Fitting a minibinder to a DUF4864 domain

The surface this binder covers is a largely helical patch, with neighboring strands, on a DUF4864 domain-containing protein from Actinomycetes. It mixes aliphatic and aromatic side chains with polar and acidic ones. The binder has 71 residues and three helices.

Target sequence: MRRFIAICGVVFLLAGCAQKASFENLADGKCAGAVADSVNKHVAGQIDALAENEWELAHSFASENFQSNVSIEDFALIISAQYPMLIKNTGYQFNECTVAGSTITQEVSVTSGEQVFNLAYKLTVNGSILGIESAVISKVASRVNA

Starting binder sequence: QSVHYNEDGESAEKLQEVYDRFEDKMSDEQREANLAFIEHVANGGTLEDFDEEKAKVMFDLLAALAASGNQ

The predicted pose of the binder on its target:
Amino acid sequence: MRRFIAICGVVFLLAGCAQKASFENLADGKCAGAVADSVNKHVAGQIDALAENEWELAHSFASENFQSNVSIEDFALIISAQYPMLIKNTGYQFNECTVAGSTITQEVSVTSGEQVFNLAYKLTVNGSILGIESAVISKVASRVNA
Amino acid sequence: QSVHYNEDGESAEKLQEVYDRFEDKMSDEQREANLAFIEHVANGGTLEDFDEEKAKVMFDLLAALAASGNQ
Repeated sequence: MRRFIAICGVVFLLAGCAQKASFENLADGKCAGAVADSVNKHVAGQIDALAENEWELAHSFASENFQSNVSIEDFALIISAQYPMLIKNTGYQFNECTVAGSTITQEVSVTSGEQVFNLAYKLTVNGSILGIESAVISKVASRVNA
Repeated sequence: QSVHYNEDGESAEKLQEVYDRFEDKMSDEQREANLAFIEHVANGGTLEDFDEEKAKVMFDLLAALAASGNQ
């Protein structure tokens, strides 16, 4: 009879709920696992949309402030000119995730052709809503060649 | 799928027009790097094979456009 093991199930549910994307009281430092998962999903959604040339969808992942100030046309123009590795990517990997106040920085390694680009994505949090504010090249690793 | 900056000179002209909107906020070094990038794109280049030091100095149009509404 394993009824005492069922008690662990209840505690497990409470712990799981406590870890689900609480953006209201983000602690500075390394992202908690649930926060990192939400951030990774959000950034992946935008990168995948860019790779599919879904400009309206990709634009929708940005913060409300960004969307209000940057038209879809300007977004597409500037991404195509300055961030072609996101459009032509053959894969990406999520690295360090860090909280500073209401800003989250997610480092991403993006592979395009023979190169790997390290980008720092900055996201803002408004309630439970993530928005990509910027993505800048933090380091270029010519190792892709490796 | 490629981004064909040279095959669409209209894109290079539009990029220059966006840069011109922020000319008064650029340093001379930023403007020089931006012009070098536009020429690089016009010759079929991309940021992937652009001068790293100039790329670090380039004016970030997306950040500038987003920031202009933060005030």

At the outset, binder helix 1 lies against the target's Asp74, Leu77, Ala81 and Gln82, helix 3 covers its Phe66, Ile78 and Ile79, and a loop reaches its strands. All structures and effects described here are a prediction model's expectations, and real binding may differ. Each candidate makes one or two swaps in the template, the best binder so far.

What does Leu15→Ile do in helix 1? It scores above the starting design and becomes the template. Leucine rested against the target's Ala81, which isoleucine only grazes, but the binder shifts. Its Tyr5 gains a hydrogen bond to the backbone of target Gln82 and a contact with Pro84, while its Tyr19 loses a hydrogen bond to Gln82. The benefit may come from this repositioning.

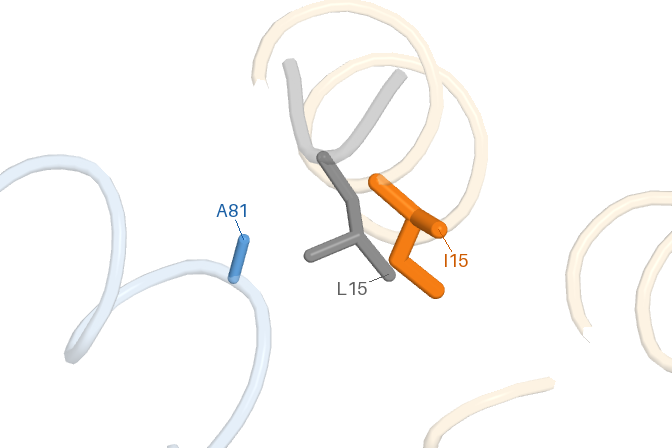
Leu15→Ile near target Ala81, with the old binder overlaid on the new pose, the old side chain gray, the new one orange and target residues blue. Only one of the repeated predictions is pictured each time, with dashes for its possible hydrogen bonds; only those that persist from model to model count as bonds in the text.

How does Met58→Phe fare in helix 3? It scores far below the template. Methionine only brushes the target's Gln82, yet with phenylalanine the binder cannot be placed reliably. A rigid ring may not fit where a flexible chain did.

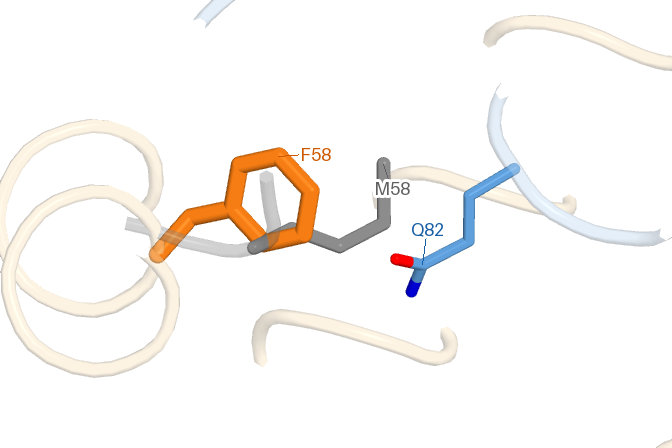
Met58→Phe overlaid on the earlier pose, beside target Gln82.

What about Asn34→His/Ala66→Arg, in helices 2 and 3? The pair is computed to be strongly unfavorable. In the template, Asn34 hydrogen bonds to target Gln82, while Ala66 sits against target Phe66 and makes a backbone hydrogen bond to Asn69. The candidate has no dependable pose. Arginine may crowd a site suited to alanine, but either swap could be responsible.

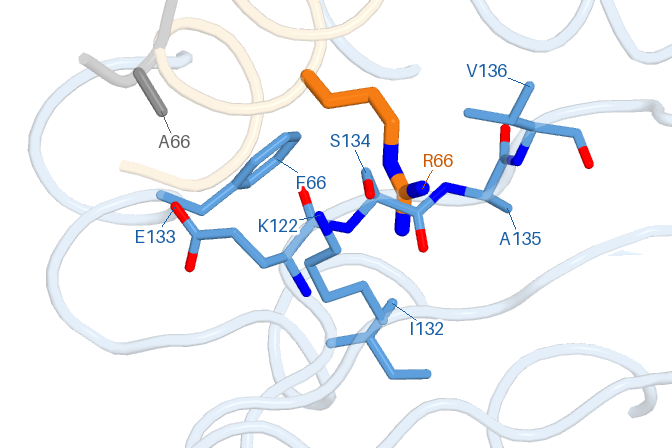
Ala66→Arg overlaid on the earlier pose, with target Phe66, Lys122 and Ile132 through Val136.

Where does Tyr5→Val/Leu62→Phe, in the opening loop and helix 3, leave the design? It scores below the template, with an uncertain placement. Tyr5 had contacted the target's Gln82 and Pro84, and Leu62 had nestled among its Phe66, Ile78 and Ile79. Valine may be too short or phenylalanine too bulky, and the two effects cannot be separated.

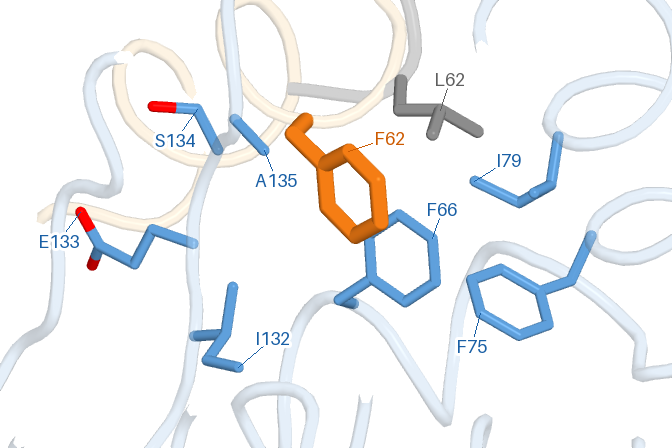
Leu62→Phe with target Phe66, Phe75, Ile79 and Ile132 through Ala135.

What follows from Gly69→Tyr, in the binder's tail? This candidate falls far below the template. Glycine makes only glancing contact with target Asn69, and no convincing pose emerges with tyrosine. So light a contact explains little, though the tail may need glycine's small size or backbone freedom.

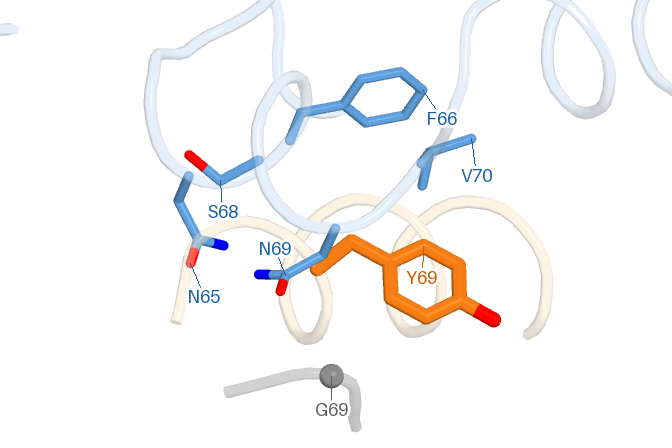
Gly69→Tyr overlaid on the earlier pose, near target Asn65, Phe66 and Asn69.

How does Glu48→Val/Asp60→Ile, in the loop before helix 3 and in that helix, compare? It is computed to be unfavorable. Glu48 skims the target's Gln115 and Val140 through Ser142, and Asp60 has no lasting partner on the target. With both acids replaced by hydrophobic residues the pose becomes uncertain, for reasons these sparse contacts do not reveal.

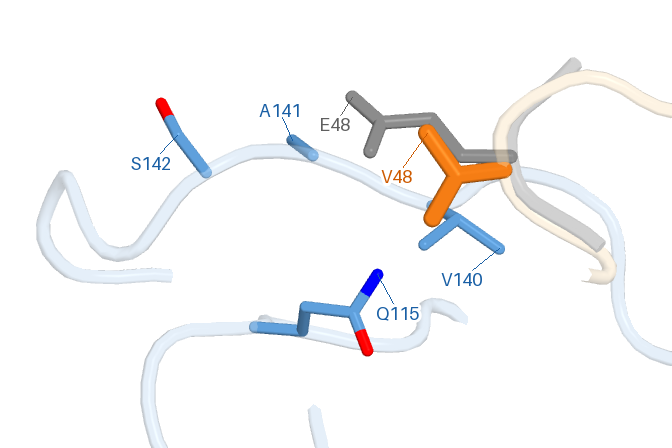
Glu48→Val overlaid on the earlier pose, with target Gln115, Val140, Ala141 and Ser142.

And Glu48→Phe alone, in that same loop? It scores about level with the template, which is retained. The ring finds the target's Pro84, Met85, Ser112 and Phe117, but the binder moves, and its Tyr5 loses both Pro84 and the hydrogen bond to Gln82. The gains and losses appear to cancel.

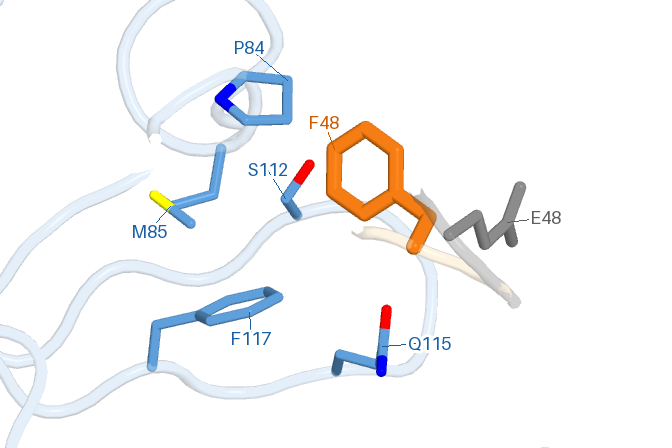
Glu48→Phe among target Pro84, Met85 and Phe117, with the old binder overlaid on the new pose.

What comes of Ile15→Trp/Gln16→Arg, neighbors in helix 1? The pair is computed to be favorable, and both swaps enter the template. Where isoleucine hardly reached target Ala81, tryptophan lies against Ala81 and Gln82. Binder Glu48 also gains contact with target Ala141. Position 16 has no stable target contact before or after, so the broad indole ring is the likelier cause, although this candidate does not isolate it.

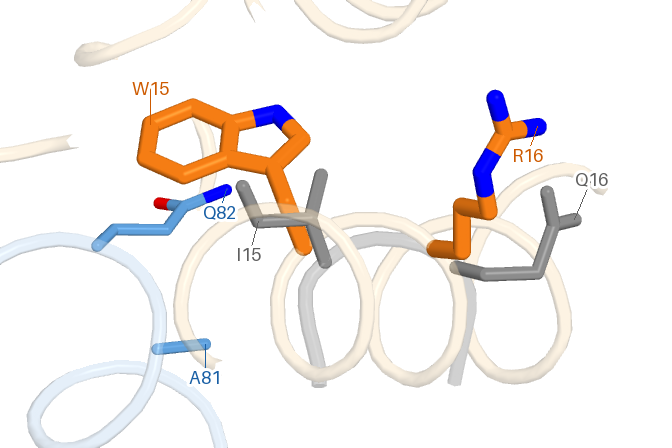
Ile15→Trp/Gln16→Arg with target Ala81 and Gln82.

What is the effect of His4→Gln/Trp15→Met, in the opening loop and helix 1? The candidate scores far below the template. Glutamine loses the hydrogen bond and packing that histidine had with target Gln115, and methionine keeps target Ala81 but gives up Gln82. The binder's Lys56 and Phe59 also leave target Val136. Losing the indole may matter, though both swaps remove contacts.

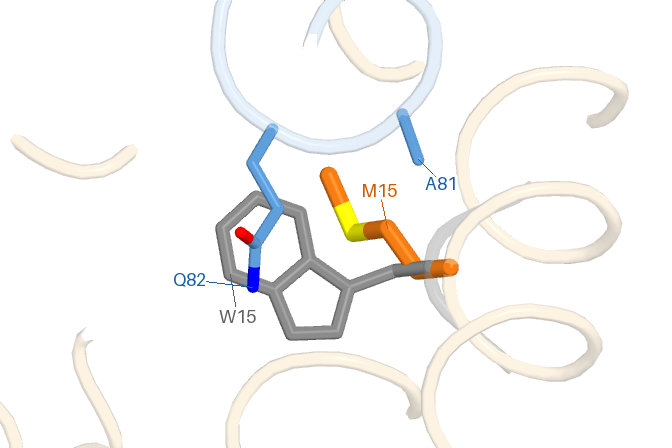
Trp15→Met beside target Ala81 and Gln82.

How does helix 3 take Phe59→Lys/Leu62→Val? The result is computed to be highly unfavorable, and no reliable pose remains. Phe59 had touched the target's Gln82, Tyr83, Val136 and Ile137, with a backbone hydrogen bond to Tyr83, while Leu62 had met target Phe66 and Ile78. Adding a charge and shortening a side chain over this largely nonpolar surface plausibly disrupts the packing, though neither swap is tested alone.

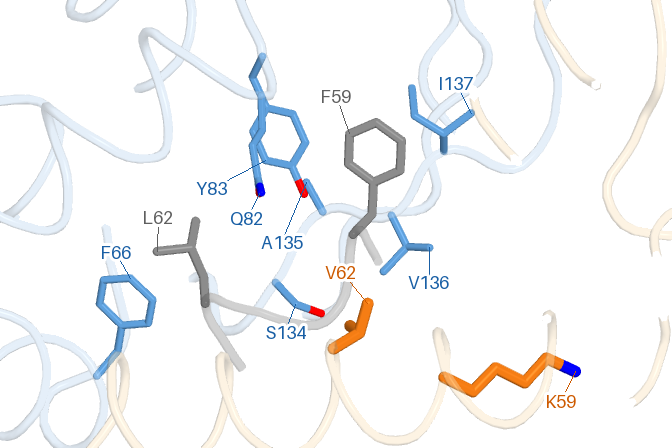
Phe59→Lys/Leu62→Val overlaid on the earlier pose, with target Phe66, Tyr83, Val136 and Ile137.

What happens with Ser11→Met/Glu17→Arg, in the opening loop and helix 1? The outcome is essentially unchanged, and the template stays. Neither residue at position 11 holds on to the target. Arginine drops the contact Glu17 had with target Leu77, and binder Lys56 leaves target Val136, suggesting that both contacts are dispensable.

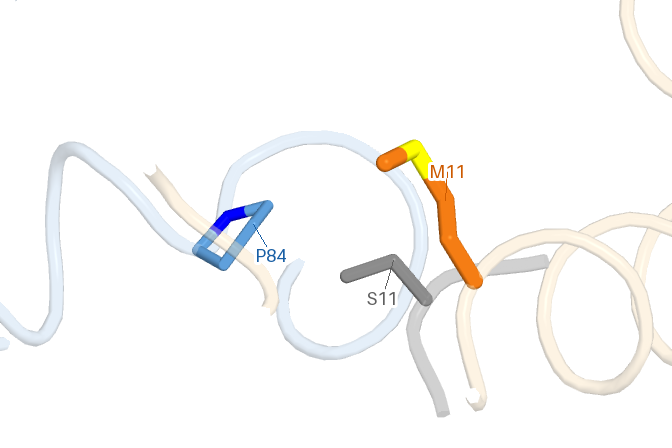
Ser11→Met near target Pro84.

Where does His4→Ser/Tyr5→Ile, both in the opening loop, stand? It scores on a par with the template and is not kept. Serine loses target Gln115. Isoleucine retains target Pro84 but gives up Met85, Phe117 and tyrosine's hydrogen bonds to the backbone of Ala81 and Gln82. Since His4 seems expendable here, the earlier drop with His4→Gln/Trp15→Met more likely came from position 15.

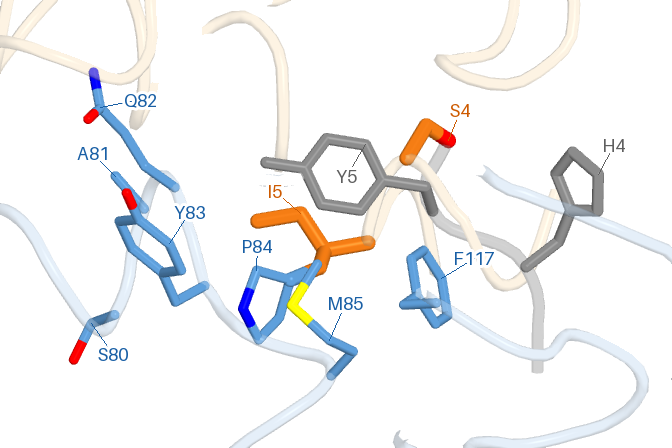
His4→Ser/Tyr5→Ile with target Ser80 through Met85 and Phe117.

How does the loop swap Glu48→Phe fare now that the template carries Trp15 and Arg16? It again scores about the same, so glutamate stays. Glu48 had touched target Val140 and Ala141 and hydrogen bonded to Ser142, whereas the ring meets Gln115, Phe117 and Val140. Binder Arg21 gains a salt bridge to target Glu73, but binder Leu47 and Phe59 lose contacts on the target's strands. It looks like another even trade.

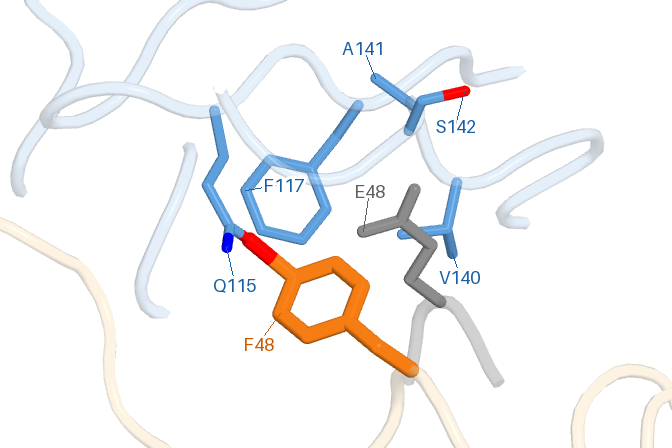
Glu48→Phe with target Gln115, Phe117 and Val140 through Ser142.

What does Met58→Arg bring to helix 3? It is computed to be strongly unfavorable, leaving the binder without a trustworthy placement. Methionine's faint contact with target Gln82 does not account for this. With an aromatic and a charged replacement both faring badly, the position may need a slim, nonpolar chain, perhaps for the binder's own packing.

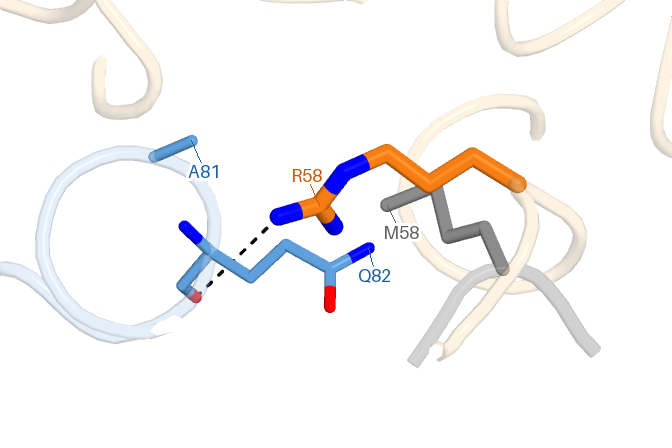
Met58→Arg near target Ala81 and Gln82.

What about Glu10→Tyr, in the opening loop? It scores above the template and is carried forward. Glutamate had no steady partner, while tyrosine lies against the target's Gln82 and Pro84 and hydrogen bonds to the Gln82 backbone. Binder Tyr5 gives up Pro84, Glu48 loses its bond to the backbone of target Ser142, and binder Lys56 leaves target Val136. Aromatic rings often pair well with proline, and the new packing apparently outweighs those losses.

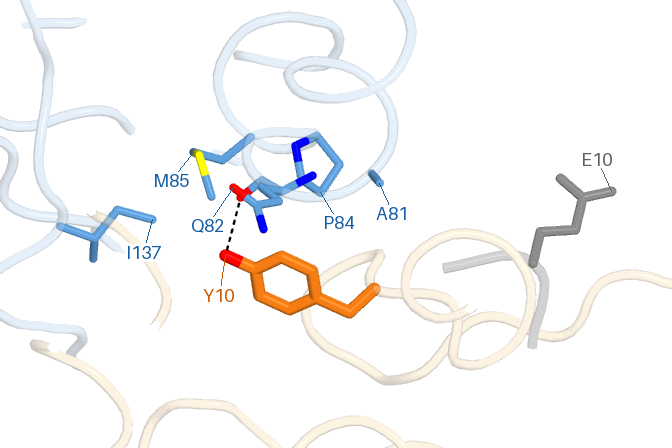
Glu10→Tyr with target Gln82, Pro84 and Met85, the old binder overlaid on the new pose.

What if Trp15→Leu restores the starting residue in helix 1? The candidate scores far below the template. Leucine only brushes target Leu77 and Ala81, and the binder shifts. Its Tyr10 moves from target Gln82 and Pro84 onto Ala81, and its Lys14 and Tyr19 recover their original contacts. This single swap isolates the value of tryptophan, which may both cover the target helix and hold the pose that Tyr10 needs.

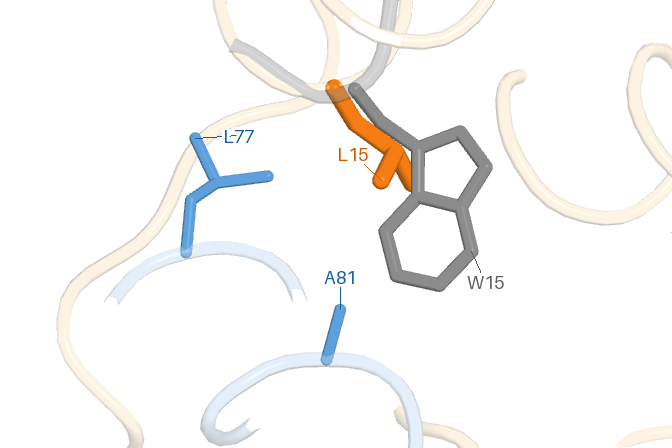
Trp15→Leu near target Leu77 and Ala81, with the old binder overlaid on the new pose.

How does Tyr10→Phe, which removes a hydroxyl from the opening loop, compare? The two score about equally, and tyrosine stays. Phenylalanine lacks the hydrogen bond to the backbone of target Gln82, but still rests on Gln82 and Pro84 and adds Met85 and Phe117. The ring seems to be what counts, although the added packing may be compensating for the lost bond.

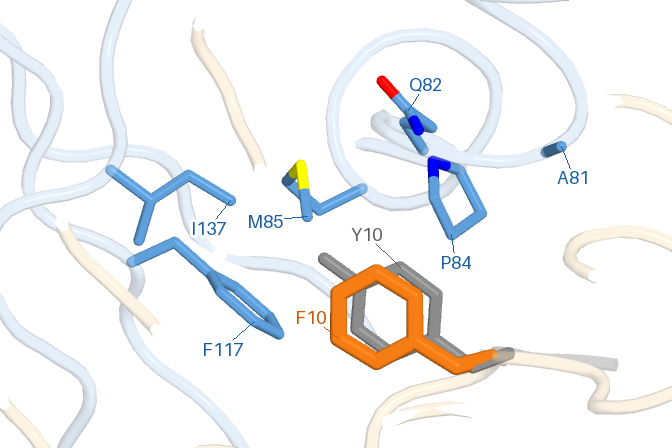
Tyr10→Phe with target Gln82, Pro84, Met85 and Phe117.

The best design overall carries Glu10→Tyr/Leu15→Trp/Gln16→Arg. It scores far above the start, and its interface is predicted with confidence.

Final binder sequence: QSVHYNEDGYSAEKWREVYDRFEDKMSDEQREANLAFIEHVANGGTLEDFDEEKAKVMFDLLAALAASGNQ

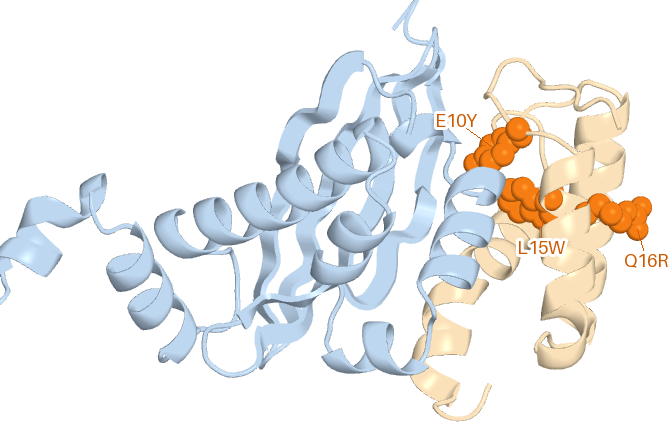
The whole final complex, with the target pale blue, the binder pale orange and the side chains that differ from the start as orange spheres.

The predictions favor aromatic side chains around the target's Ala81, Gln82 and Pro84: tryptophan at binder position 15, and tyrosine or phenylalanine at position 10. They also favor keeping the nonpolar face of helix 3, where Phe59 meets target Tyr83 and Ile137, and binder Leu61, Leu62 and Ala66 cover target Phe66, Ile78 and Ile79, though the evidence there comes from paired swaps. In helix 1, Val18 and Phe22 add packing around target Ile78, and binder Arg21 forms a salt bridge with target Asp74. Those three binder residues, like Leu61, are untested.

Binder positions 4, 5, 11 and 17 tolerate the swaps tried, and position 48 accepts glutamate or phenylalanine. The predictions argue against shrinking Trp15, replacing Met58 with a ring or a charge, or putting a bulky residue at Gly69, even though the latter two hardly touch the target. More tentatively, they disfavor a charge at Phe59 or Ala66, a change of size at Leu62, and making Glu48 and Asp60 hydrophobic together.